Engineer: The target is the molybdopterin synthase sulfur carrier subunit from Actinomycetes: MAKVTVRYWAAAKAAAGTAEEPYEAVTLADALDAVRERHPGELTRVLRRCSFLVDSDPVGTRAHETVRLADGGTVEVLPPFAGG

The starting design is a 70-residue minibinder: DLDGLSEQEAAAAVVRRFLRIISLHKKGVSKKSLKRRIRRLAANNPQEANSPNFRQQTEDALDLVDKLPD

Backbone model:
Amino acid sequence: MAKVTVRYWAAAKAAAGTAEEPYEAVTLADALDAVRERHPGELTRVLRRCSFLVDSDPVGTRAHETVRLADGGTVEVLPPFAGG
Amino acid sequence: DLDGLSEQEAAAAVVRRFLRIISLHKKGVSKKSLKRRIRRLAANNPQEANSPNFRQQTEDALDLVDKLPD
């Protein structure tokens, strides 16, 4: 298990009601599961369109269960620019 | 280069650049200089005019600089 900070940007920050939160997880998938459990409403809806950085590295199309987290690391949660 | 990227990839690329600037604080760059660099990067991006989420991402980056130790 790694102790990570999940940091929320723009619409994700508004939906979370806070800029960042700590989690303990092994993979990105585990961390995002925990985020959805803690925030079952609007943030869970927003997450469906989000991209992520793990320690400033884009996750891209990698399966989230294959993305391992490092102790002291940061997950950035990034909604798309599109309002259109 | 953001051309041809999906909406998700474009947002990630911008924030990655903001985080790169913010990381210069460890190299001794002042908070004032970091903010100036972030604002300049944002002003030169066409999404500045077109996307409320882009503008909010810029404000979030500036807020992160404010949280850095003096």

Where do they meet?

Analyst: Binder helices 1 and 3 and a loop cover a site that includes target strand residues W9, L53 and L78, helix residue K13 and the loop from P79 to A82. Every structure and binding outcome here is computed, not measured.

Engineer: The first trial pairs R16P in helix 1 with Q57Y in helix 3. The arginine hydrogen-bonds to the target's S56 backbone and touches its P58; the glutamine meets target W9 and F81.

Analyst: Predicted binding is far weaker, and the pose shifts. Proline has no steady contact, while tyrosine adds target A10, L78 and P79. Proline may distort the helix, but this trial cannot separate the changes.

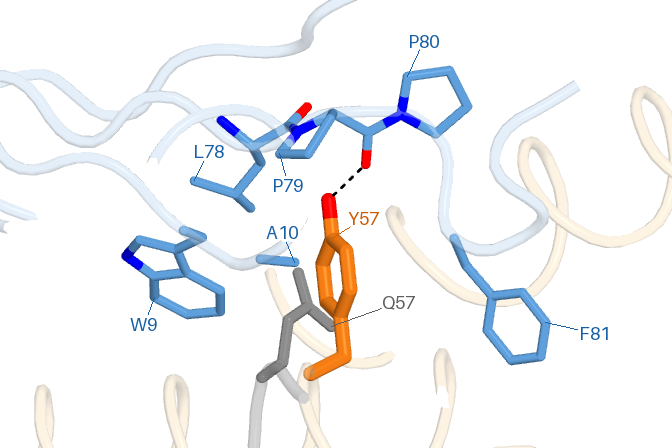
Q57Y, with the old side chain gray, the new one orange, and target residues including W9, P79 and F81 blue. Dashes in these pictures mark polar contacts in a single prediction; the discussion ignores those that don't recur across predictions.

Engineer: What about R16M alone, replacing that arginine beside target S56 and P58?

Analyst: The score is about level. Methionine keeps target P58 without the hydrogen bond, which suggests that bond is dispensable.

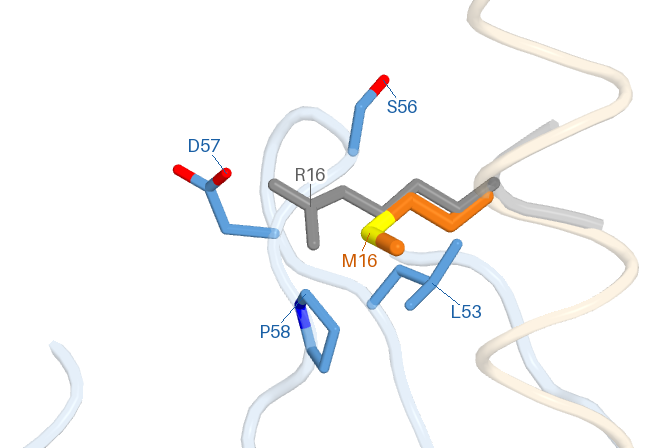
R16M beside target L53, S56, D57 and P58.

Engineer: And R16K at that spot, with F54M, where helix 3 touches target F81?

Analyst: Predicted binding is essentially unchanged. Lysine retains arginine's contacts, adding target L53 and a salt bridge to target D57, and methionine still meets F81. The extra contacts bring no evident net benefit.

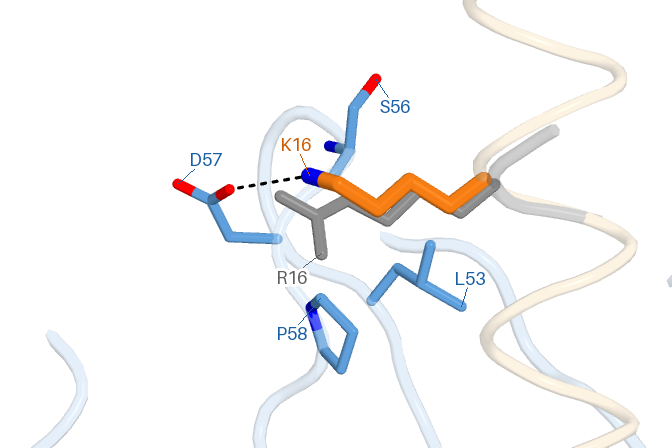
R16K with target L53, S56, D57 and P58.

Engineer: Binder V15, in helix 1, rests against target W9, L53 and L78. How does V15I fare?

Analyst: It is predicted to weaken binding. Isoleucine has the same partners, but binder E7 loses its hydrogen bond to target A82. In this pose, the added bulk may nudge the helix.

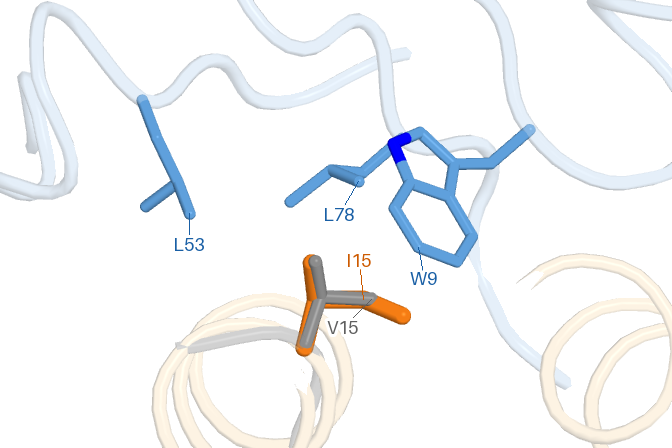
V15I among target W9, L53 and L78.

Engineer: A61S changes a helix 3 alanine lying against target W9. What happens?

Analyst: The modelled interface deteriorates sharply, and the binder cannot be placed reliably. With no contacts to read, I can only suppose that a hydroxyl suits this close, nonpolar contact poorly.

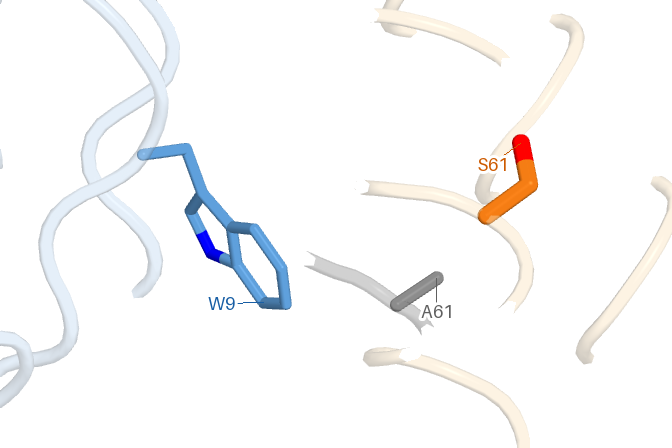
A61S next to target W9.

Engineer: Next come V15D and S51V. The valine touches target W9, L53 and L78, and the binder's loop serine hydrogen-bonds to the backbone of target F81.

Analyst: The pair scores about the same, but in a different pose. Aspartate meets target W9 and A10 and forms a salt bridge with target K13, while binder V51 has no stable partner. The rearrangement may accommodate the charge, so this says little about aspartate in the original pose.

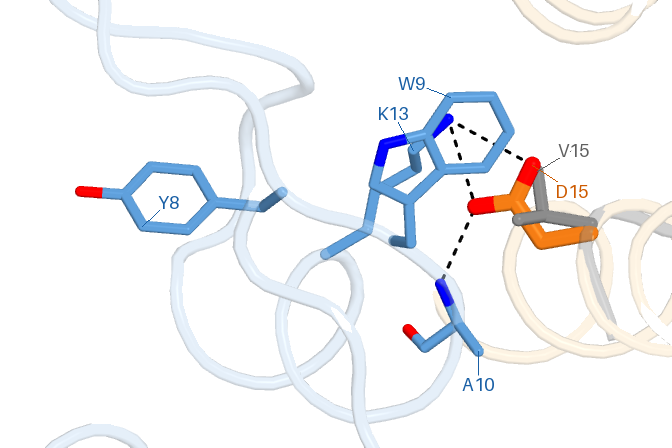
V15D near target W9, A10 and K13, with the old binder laid onto the new pose.

Engineer: What does Q57Y do alone, where glutamine contacts target W9 and F81?

Analyst: Predicted binding holds steady. Tyrosine keeps both and adds target A10 and P79, hydrogen-bonding to the latter's backbone. That implicates R16P, alone or in combination, in the first trial's loss.

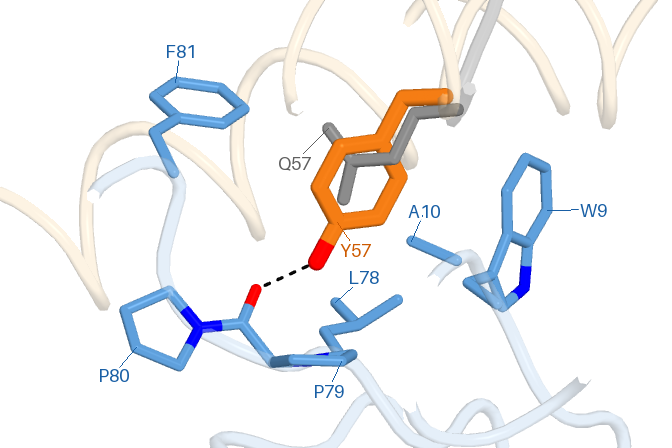
Q57Y among target W9, A10, P79 and F81.

Engineer: Take Q8T with L64V. In helix 1, Q8 touches target S51 and bonds to it through its own backbone; in helix 3, L64 touches target R7 and W9.

Analyst: This variant is inferior by the score, so the start remains the best design so far. Threonine keeps the bond but leans on target P80, and valine no longer reaches W9. Reduced cover of that ring may matter, though neither change is isolated.

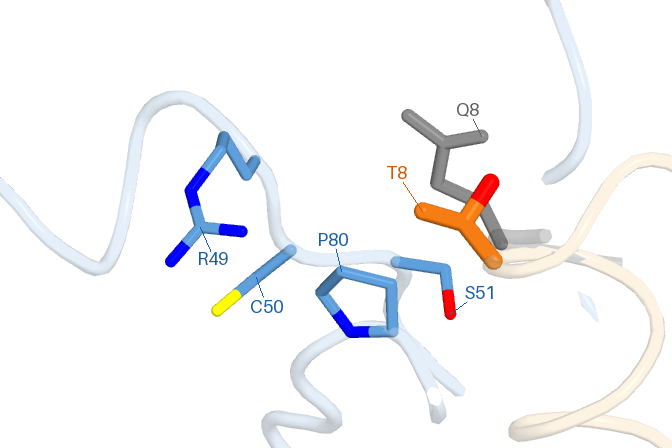
Q8T near target R49, C50, S51 and P80.

Engineer: E7P replaces a glutamate early in helix 1 that touches target A82 and hydrogen-bonds to its backbone. What follows?

Analyst: The change is predicted to strengthen binding and is carried forward. Proline sits against target P80 and makes a backbone-to-backbone hydrogen bond with target F81, which now meets binder E48 instead of Q47. Proline is often comfortable at a helix's start, and its rigidity may position the backbone for that bond.

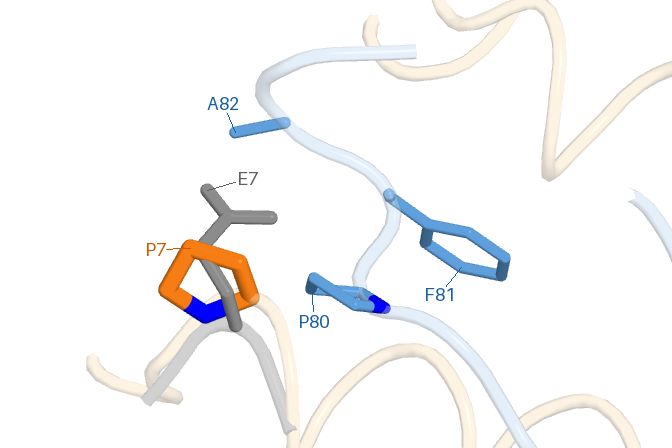
E7P beside target P80, F81 and A82.

Engineer: On that design, E48F and N50G alter the binder loop. E48 touches target F81, while N50 has no lasting target contact.

Analyst: The modelled interface improves, and both changes join the best design so far. Phenylalanine lies against F81, and glycine has no steady partner. Aromatic packing may suit that ring better than a carboxylate, or glycine may ease the loop's turn; the credit cannot be divided.

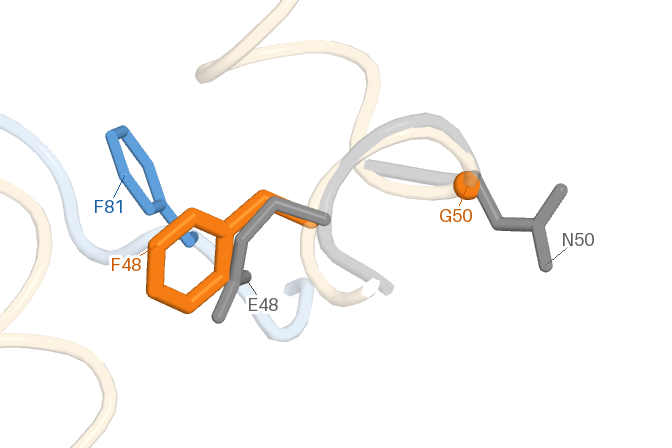
E48F and N50G with target F81.

Engineer: How about Q8E with A10K in helix 1? Binder Q8 now touches target P80 while bonding to target S51, and binder A10 touches target F81.

Analyst: Predicted binding is weaker. Both new residues keep those partners, so the contacts do not explain it. Placing charges beside nonpolar rings may carry a cost.

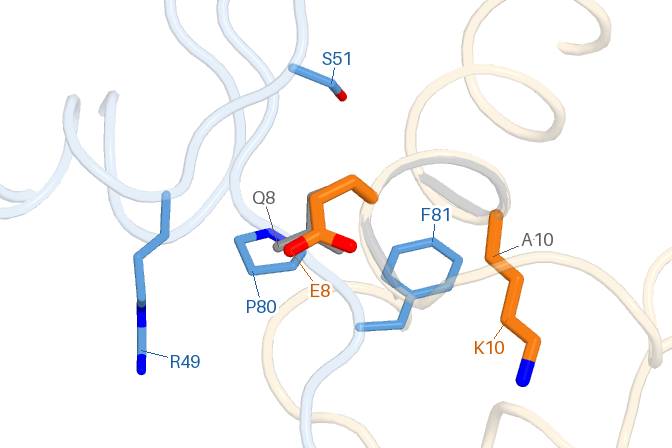
Q8E and A10K near target S51, P80 and F81.

Engineer: Binder D60, in helix 3, touches target W9, bonds to the target's A10 backbone and pairs with its K13. What does D60Y do?

Analyst: It is inferior by the score. Tyrosine contacts target R7, W9 and K13, but the hydrogen bond and salt bridge vanish, as does binder D63's bridge to K13. Packing apparently cannot replace that polar network.

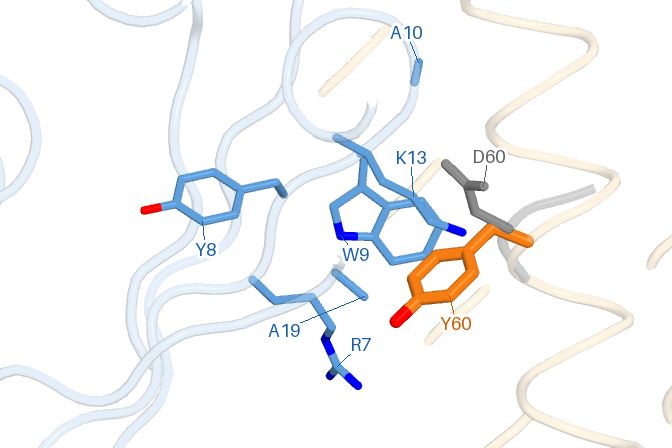
D60Y among target R7, W9, A10 and K13.

Engineer: And A61L, at the alanine facing target W9?

Analyst: Predicted binding is much weaker. Leucine still touches W9, but binder L19 loses that ring and binder L64 loses target R7. Together with the serine result, this suggests room for only a small nonpolar group.

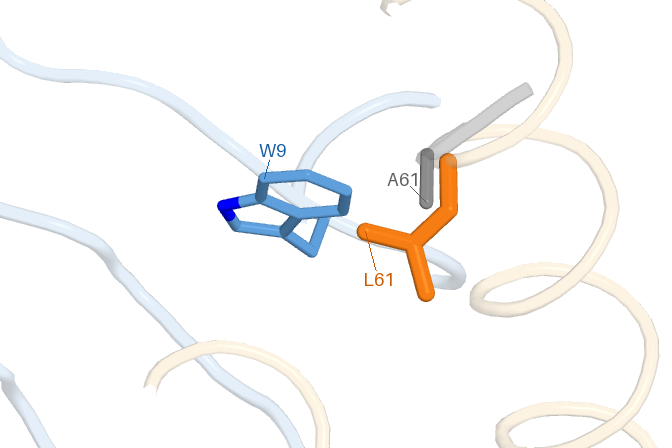
A61L next to target W9.

Engineer: A12D comes with F54P. Binder A12, in helix 1, only grazes target S51, L53 and L78, while F54 meets target F81.

Analyst: The modelled interface deteriorates greatly. Aspartate hydrogen-bonds to target S51 and touches L53, but proline loses F81, and binder P7 and Q8 lose their backbone bonds. A partly buried charge, a disrupted helix 3, or both could be responsible.

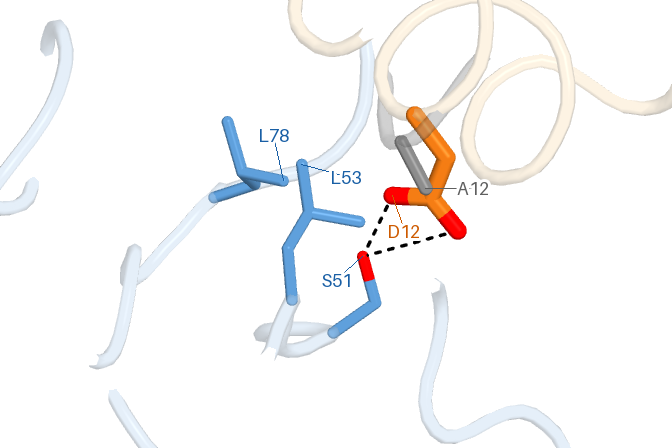
A12D beside target S51, L53 and L78.

Engineer: What about D60P, at the aspartate engaging target W9, A10 and K13?

Analyst: It is far inferior by the score. Proline keeps only W9, and binder F48 loses target F81. Beyond removing the polar contacts, proline probably strains the helix, which could explain a larger loss than with tyrosine.

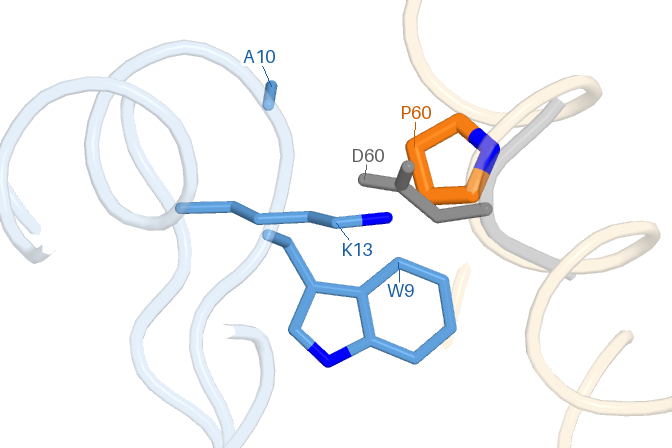
D60P with target W9, A10 and K13.

Engineer: Q57W puts tryptophan where glutamine touches target W9 and F81. How does that compare?

Analyst: It is predicted to weaken binding greatly. Tryptophan adds target A10, L78 and P79, yet binder Q8, L19 and S51 each lose an interaction. Since tyrosine is tolerated in the starting design, the larger ring may exceed the available room.

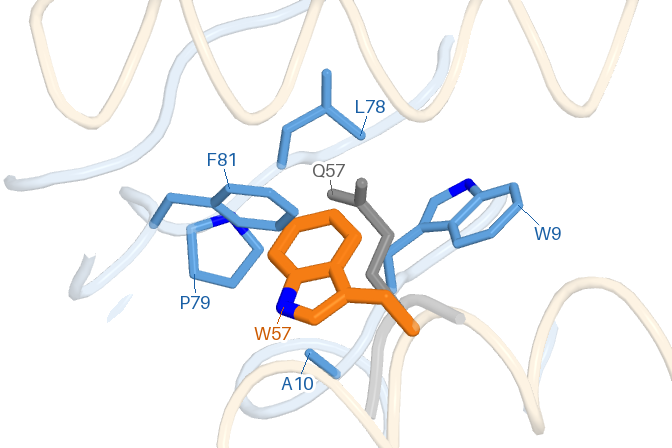
Q57W among target W9, A10, L78, P79 and F81.

Engineer: And Q8F, at the glutamine meeting target S51 and P80?

Analyst: Predicted binding hardly moves, and the change is not kept. Phenylalanine holds both partners and adds target R49 and C50. The bond to S51 uses the binder's backbone, which may explain the tolerance.

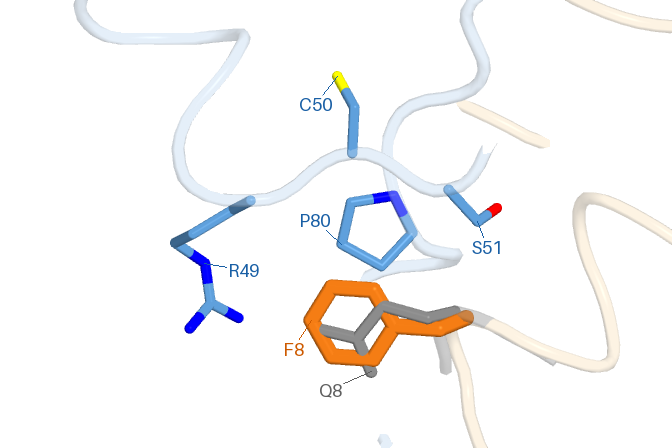
Q8F near target R49, C50, S51 and P80.

Engineer: Consider S51Y with Q57R. Both original binder residues touch target F81, and Q57 also meets target W9.

Analyst: The pair is markedly inferior by the score. Tyrosine adds target A82 and arginine bonds to the target's P79 backbone, but binder P7 loses its hold on target P80 and F81. Either larger side chain could be crowding that loop.

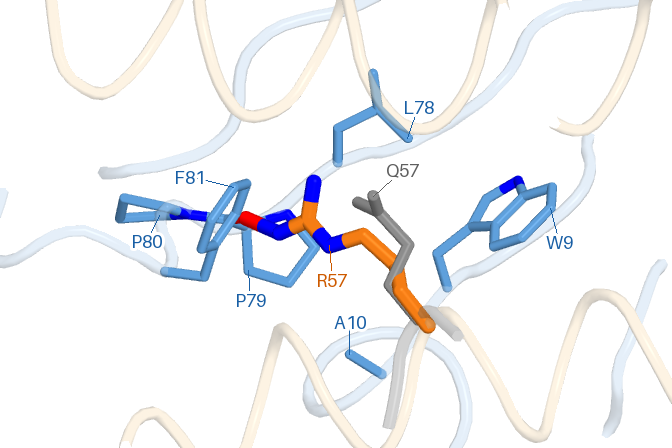
Q57R among target W9, P79, P80 and F81.

Engineer: What of P7V with S51W? The proline touches target P80 and bonds to target F81, which the binder's serine also contacts.

Analyst: Predicted binding is far weaker. Valine meets target P80 and A82 without the backbone bond, and tryptophan meets target F81 and A82. The missing bond or the added bulk may be the cause.

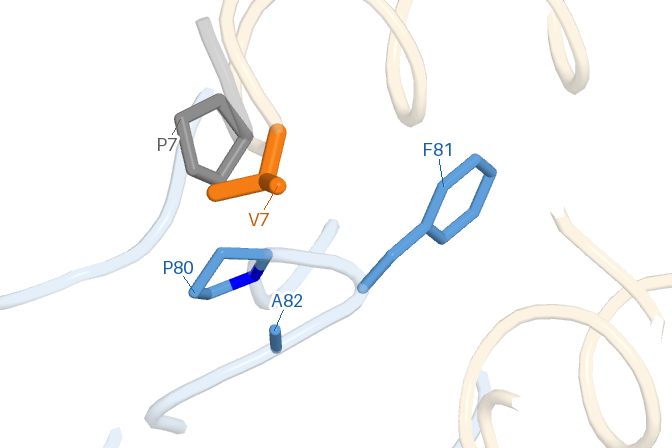
P7V beside target P80, F81 and A82.

Engineer: Which design ranks highest overall?

Analyst: The one carrying E7P, E48F and N50G, which is far superior to the start by the score and has a confidently predicted interface: DLDGLSPQEAAAAVVRRFLRIISLHKKGVSKKSLKRRIRRLAANNPQFAGSPNFRQQTEDALDLVDKLPD

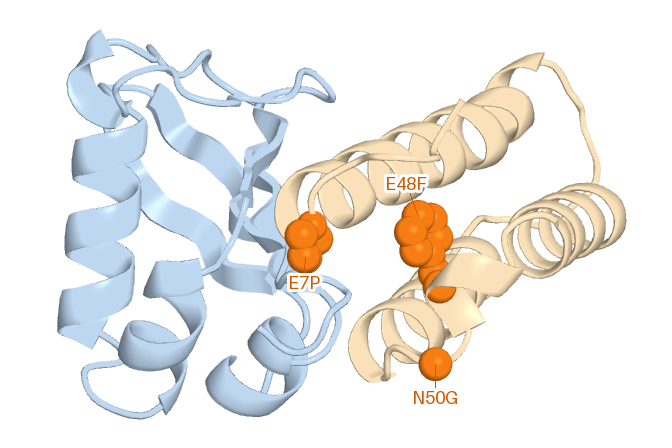
The final complex, with the target pale blue, the binder pale orange and side chains differing from the start as orange spheres.

Engineer: So what does this target want from a binder?

Analyst: The predictions favor a close fit around two target rings. F81 is surrounded by binder A10, A11, V14, F48, S51, N53 and F54, and W9 by binder V15, L19, A61 and L64, with Q57 touching both. On the binder, they favor proline at 7 for the backbone bond, phenylalanine at 48 together with glycine at 50, valine over isoleucine at 15, alanine at 61, and aspartate at 60, which joins D63 in pairing with target K13.

Binder positions 8 and 16 allow some variety. The predictions disfavor proline within the body of a helix, anything larger tried at 61, and tryptophan at 57. Bulky rings at 51 and new charges at 8, 10 or 12 also look unfavorable, though only paired changes support that. Extra contacts tend not to help predicted binding when they displace existing ones.